Interviewer: What is the target, and where does the binder sit?

Designer: It is a bacterial glutaredoxin, a small redox protein. The binder, a helical minibinder of 92 residues, lies against a mostly helical surface that mixes polar and hydrophobic side chains. All structures and outcomes here are computed predictions, not measurements.

Interviewer: The target sequence is: MSGITIYTKKHCSYCVQAKVLLQSKEYLFHEISLEAHPELLLEVMERSGQRTVPQIFVGNQSVGGFTELFQKISNGEFDALIQPST

The starting binder is: SREERRRAARDAERESIHLLGLPPGEARRKINLVRRIARRVVRRGGGLSSRRLVRRGMARLRRRVRLSRPAEILLTVNMAIYVQVEKEELAD

In silico complex, binder last:
């Protein structure tokens, strides 16, 4: 099973919404603050192709921000990304 | 913080009105209903977890409004944020 990571900053409404969405589906996730870890900013931008927060990853796969997370959860693609490994 | 959570509630309203794909008046009425239900379930829920309160609130909402899957997901996010806001209001 691939793990969920969310990169956030303070004062970020979409970050709150994304975390609430993940929590409402009872997905476990790891949150990394880009203010606490500014050294990761370039890597996150390169992996996502975006400069914004939130940025959600499943393992090495970039999901995007809140809108992309919402869309993938709505159409079932997100569960396919996190399915268990055997 | 409390202030960040209230701001998140306002922003979640705005985003949900946009993403619901409904006429703005209908979207706003659904959002207002979510807020009212959240307040009711929190005030009557007496110590239930946020997860249980959100589940109870969404059950009440589904009895009153037909929801597509995307709408249910968005309104669950709104419900969860409002439940948090209302619980903080009671703690004061």

How do they meet?

Designer: The binder's first helix runs past target His11, Ser13, Tyr14, Val16 and Gln17. Its fourth helix covers target Val20, Leu21, Phe70 and their neighbours, while arginines on its third form salt bridges with target Glu26.

Interviewer: Is the binder mutation I81F worth making?

Designer: Probably not; binding is predicted to fall sharply. Ile81, on the fourth helix, rests against target Val20. With phenylalanine there, the binder cannot be placed reliably, perhaps because the ring is too bulky.

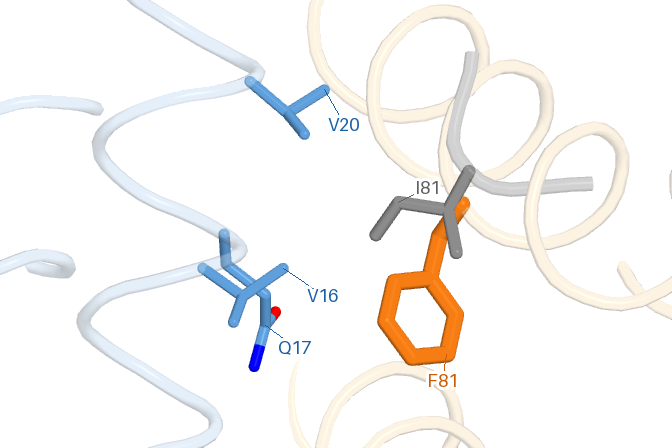
I81F, with the old side chain in gray, the new one in orange, and target Val16, Gln17 and Val20 in blue. These views use one predicted model apiece and draw its polar contacts as dashes; the text goes by what most predictions agree on, which may be fewer bonds.

Interviewer: Does the A12V design bind more tightly or more loosely than the start?

Designer: Much more loosely, by prediction. Either residue at this first-helix position touches target Gln17, but binder Glu4 loses its hydrogen bond to target His11. The extra bulk may shift the helix in this setting, and the starting design stays.

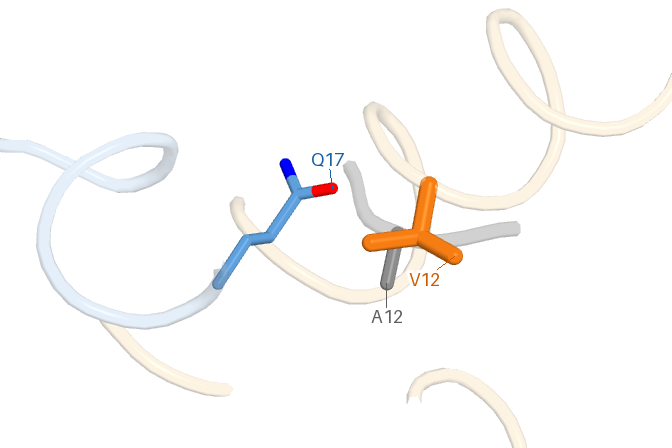
A12V beside target Gln17.

Interviewer: Does E15N+P70A strengthen binding?

Designer: Yes, predicted binding strengthens, making this the best design so far. On the first helix, Glu15 hydrogen-bonds to target Tyr14; the shorter, neutral Asn15 bonds to target Gln17 instead and lies against Tyr14 and Phe66. On the fourth helix, Ala70 keeps proline's contact with target Phe70 but not with Ser74. Either mutation could be responsible, and both carry forward.

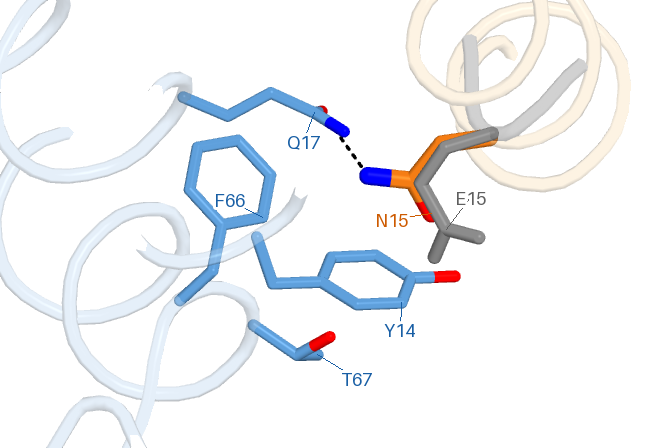
E15N with target Tyr14, Gln17, Phe66 and Thr67.

Interviewer: Is R7Q an improvement or a regression?

Designer: Neither; it is predicted to perform on par and is not kept. Arg7, on the first helix, only grazes target Ser13, and glutamine makes no lasting contact. Binder Asn15 also slips off target Phe66, apparently at little cost.

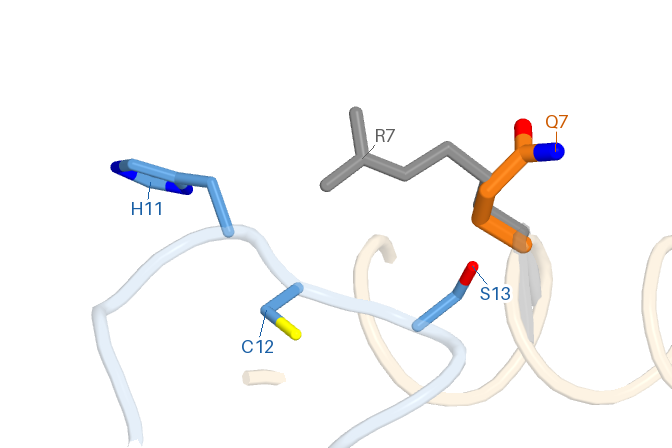
R7Q near target His11, Cys12 and Ser13.

Interviewer: If I order R69Y, should I expect better or worse binding?

Designer: Expect about the same, so Arg69 stays. This fourth-helix arginine hydrogen-bonds to the backbone of target Ile73 and Ser74, but sits near the similarly charged Lys25. Tyrosine bonds to that lysine and leans on Ser74. Relief from repulsion may offset the lost backbone bonds.

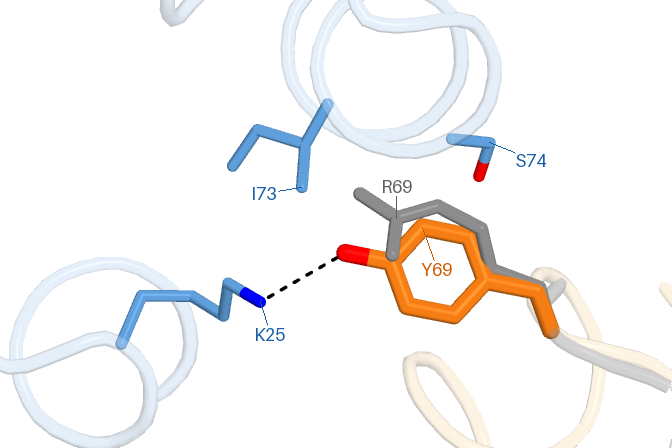
R69Y with target Lys25, Ile73 and Ser74.

Interviewer: What about A12V on top of E15N+P70A? Worth it?

Designer: Probably, yes. A gain in binding is predicted, and Val12 is kept. It still touches target Gln17, but its neighbours rearrange: binder Asn15 takes over from Asp11 in bonding to target Ser13 and leaves target Phe66, while binder Leu19 moves from target Phe70 to Phe66. The mutation that hurts the starting design helps here, possibly because the shorter residue at 15 lets the helix settle differently.

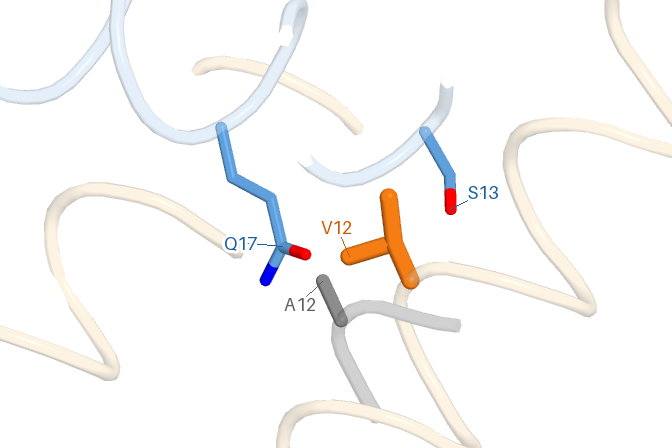
A12V with target Ser13 and Gln17.

Interviewer: Does V77L bind more tightly or more loosely than the best design so far?

Designer: Far more loosely, in the prediction. Val77, on the fourth helix, nestles among target Gln17, Val20 and Leu21. Leucine keeps those contacts and reaches Phe66, but binder Asn15 loses its bonds to target Ser13 and Gln17 and its packing against Tyr14. Binder Asp11 and Arg69 regain hydrogen bonds, evidently not enough. The longer side chain probably crowds the space Asn15 uses.

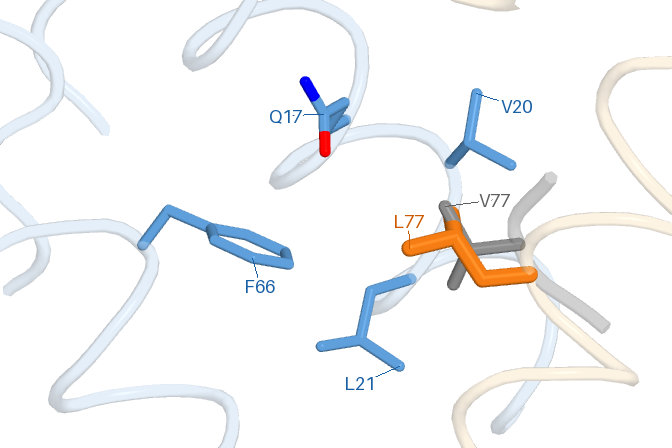
V77L among target Gln17, Val20, Leu21 and Phe66.

Interviewer: Does the combination N15L+V77L strengthen binding?

Designer: No, predicted binding gets much weaker, and no dependable arrangement emerges. Leucine cannot make the hydrogen bonds that Asn15 offers target Ser13, Tyr14 and Gln17. Since V77L is already damaging alone, the clear lesson is only that N15L does not rescue it.

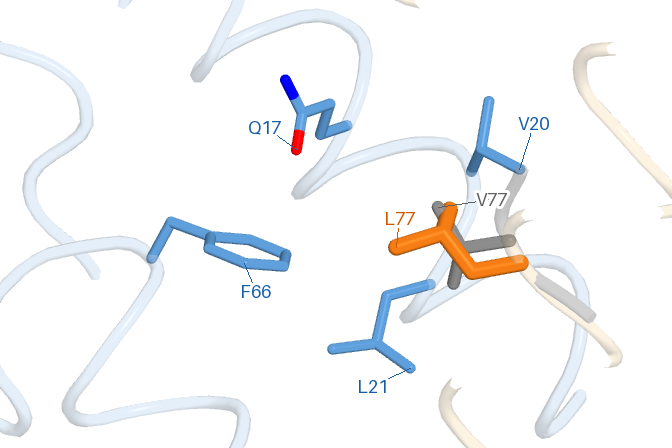
V77L, from N15L+V77L, with target Gln17, Val20, Leu21 and Phe66.

Interviewer: Is Y82L a step forward or back?

Designer: A predicted step back. Neither residue at this fourth-helix position holds a contact with the target. Elsewhere, binder Asp11 replaces Asn15 in bonding to target Ser13, and binder Leu19 regains target Phe70. The effect seems indirect, and the contacts do not establish its cause.

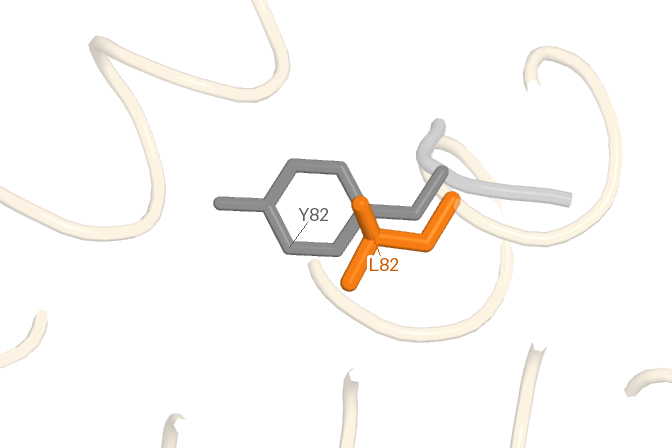
Y82L, with no target residue close enough to draw.

Interviewer: Suppose I order N15Y+R69S. Does it bind better or worse?

Designer: Much worse, according to the prediction. Asn15 hydrogen-bonds to target Ser13, Tyr14 and Gln17, whereas Arg69 now merely brushes target Ile73 and Ser74. With both replaced, the binder has no convincing placement. I suspect the large ring at 15, though the mutations are not separated.

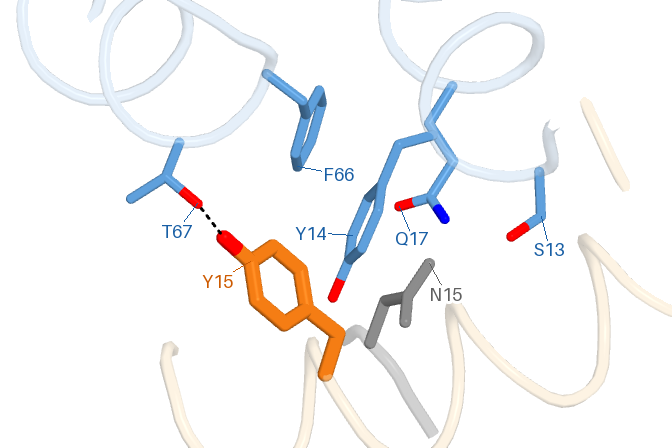
N15Y with target Ser13, Tyr14, Gln17, Phe66 and Thr67.

Interviewer: Is V77A worthwhile?

Designer: Probably not; binding is predicted to fall. Alanine still reaches target Val20 but loses Gln17 and Leu21. Binder Asn15 also loses its bond to target Ser13, and binder Leu74 comes off target Phe66. With alanine apparently too small and leucine too long, Val77 stays.

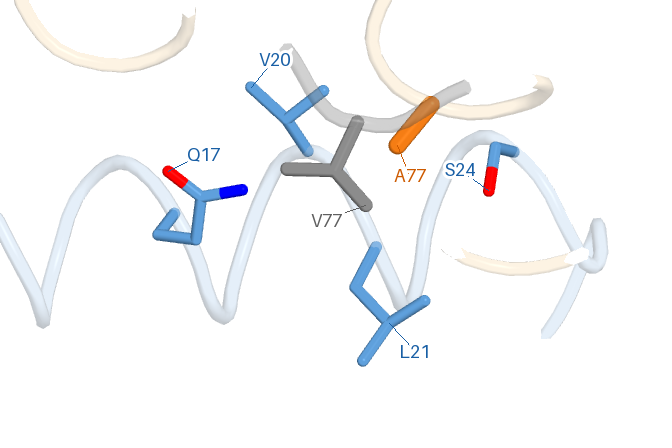
V77A with target Gln17, Val20, Leu21 and Ser24.

Interviewer: And I81A: tighter or looser?

Designer: Far looser, as modelled. In the best design so far, Ile81 spans target Val16, Gln17 and Val20. With alanine, the binder's position becomes uncertain, plausibly because a methyl group cannot cover that largely hydrophobic patch.

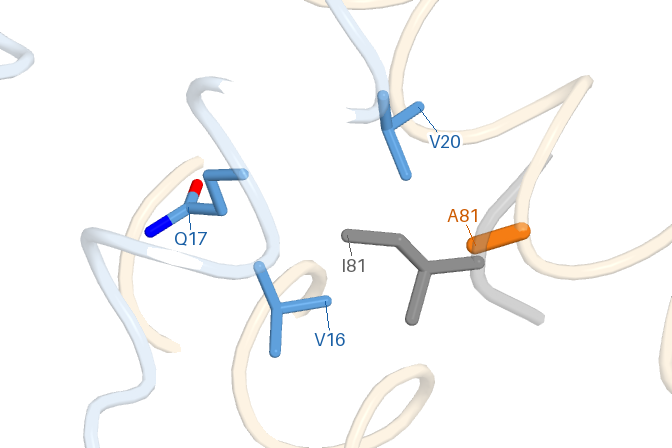
I81A facing target Val16, Gln17 and Val20.

Interviewer: Does A8L strengthen binding?

Designer: Yes, stronger binding is predicted, and Leu8 joins the best design so far. Ala8, on the first helix, hardly reaches target Ser13, while leucine settles against both Ser13 and Val16. Binder Leu19 also regains target Phe70. The larger hydrophobic side chain probably fills unused space.

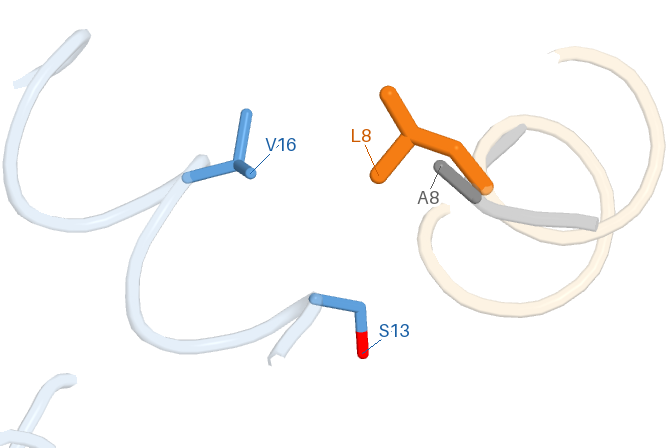
A8L beside target Ser13 and Val16.

Interviewer: Is I81L an improvement or a regression?

Designer: A large predicted regression. Leucine retains target Val16 but loses Gln17 and Val20. Binder Asp11 also parts from target Ser13, and binder Leu19 from target Phe70. Leucine and isoleucine are the same size, so the position of the branch seems to matter. A need for isoleucine's shape would also fit the phenylalanine and alanine results.

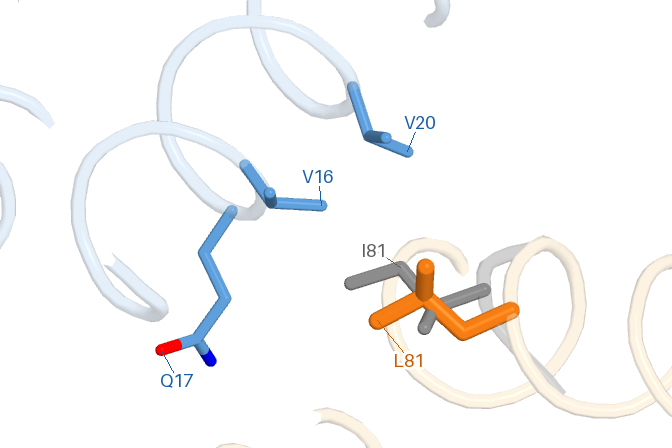
I81L with target Val16, Gln17 and Val20.

Interviewer: I'm considering ordering E3R+A59R. Better or worse?

Designer: Neither; computed binding is about the same, and the pair is not kept. These positions, on the first and third helices, make no sustained target contact before or after, so the added positive charge seems to have no partner.

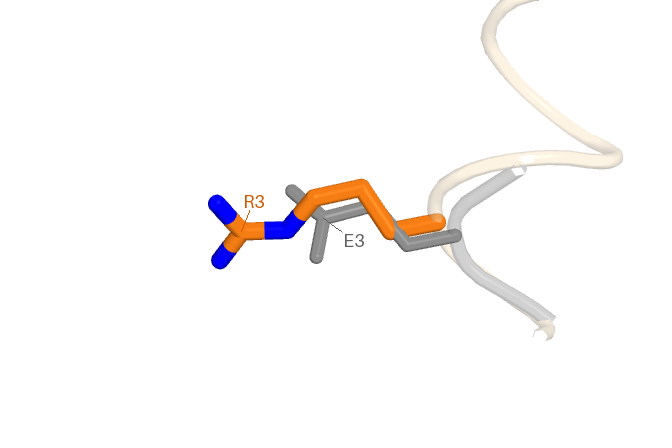
E3R, with no target residue near enough to show.

Interviewer: Is V12F+I31L worth making?

Designer: Probably not; a steep drop in binding is predicted. Phe12 extends beyond valine's contact with target Gln17 to Ser13 and Val16, while binder Leu8 loses Val16. Binder Glu4 gains a bond to target His11. The ring may displace Leu8, but I31L, on the second helix and without steady target contact either way, could also contribute.

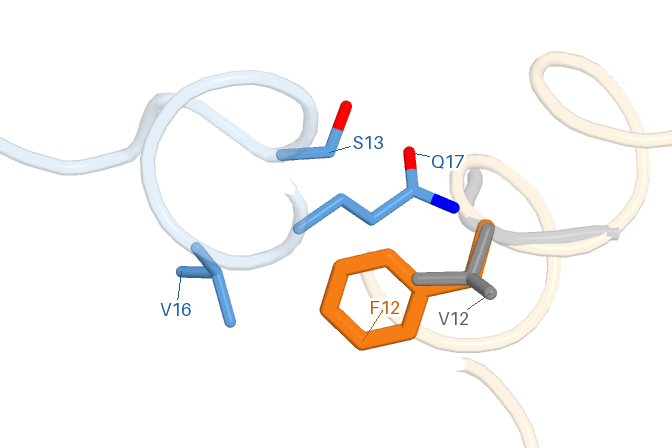
V12F with target Ser13, Val16 and Gln17.

Interviewer: Which design is best overall?

Designer: The one carrying A8L+A12V+E15N+P70A. It is predicted to bind far better than the start, with a confidently modelled interface. Its sequence is: SREERRRLARDVERNSIHLLGLPPGEARRKINLVRRIARRVVRRGGGLSSRRLVRRGMARLRRRVRLSRAAEILLTVNMAIYVQVEKEELAD

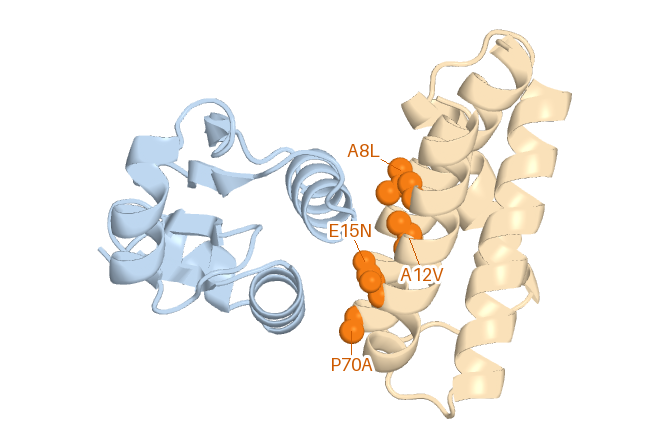
The final complex, with the target pale blue, the binder pale orange, and side chains that differ from the start as orange spheres.

Interviewer: So what does this target want from a binder?

Designer: The predictions favor closely fitted hydrophobic side chains on the fourth helix: Val77 against target Gln17, Val20 and Leu21, and Ile81 against target Val16, Gln17 and Val20. On the first helix, they favor leucine at 8 to reach target Val16, and a compact polar residue at 15, where asparagine bonds to target Ser13 and Gln17. Valine at 12 helps only once E15N+P70A is present.

Binder Leu19, Ile73 and Leu74 cover target Phe70, and binder Arg51 pairs with target Glu26, though no mutation tests these. The changes tried at binder positions 3, 7 and 59, and tyrosine at 69, matter little. The predictions argue against resizing Val77, reshaping Ile81 or swapping Tyr82 for leucine and, less certainly, against aromatic rings at 12 or 15.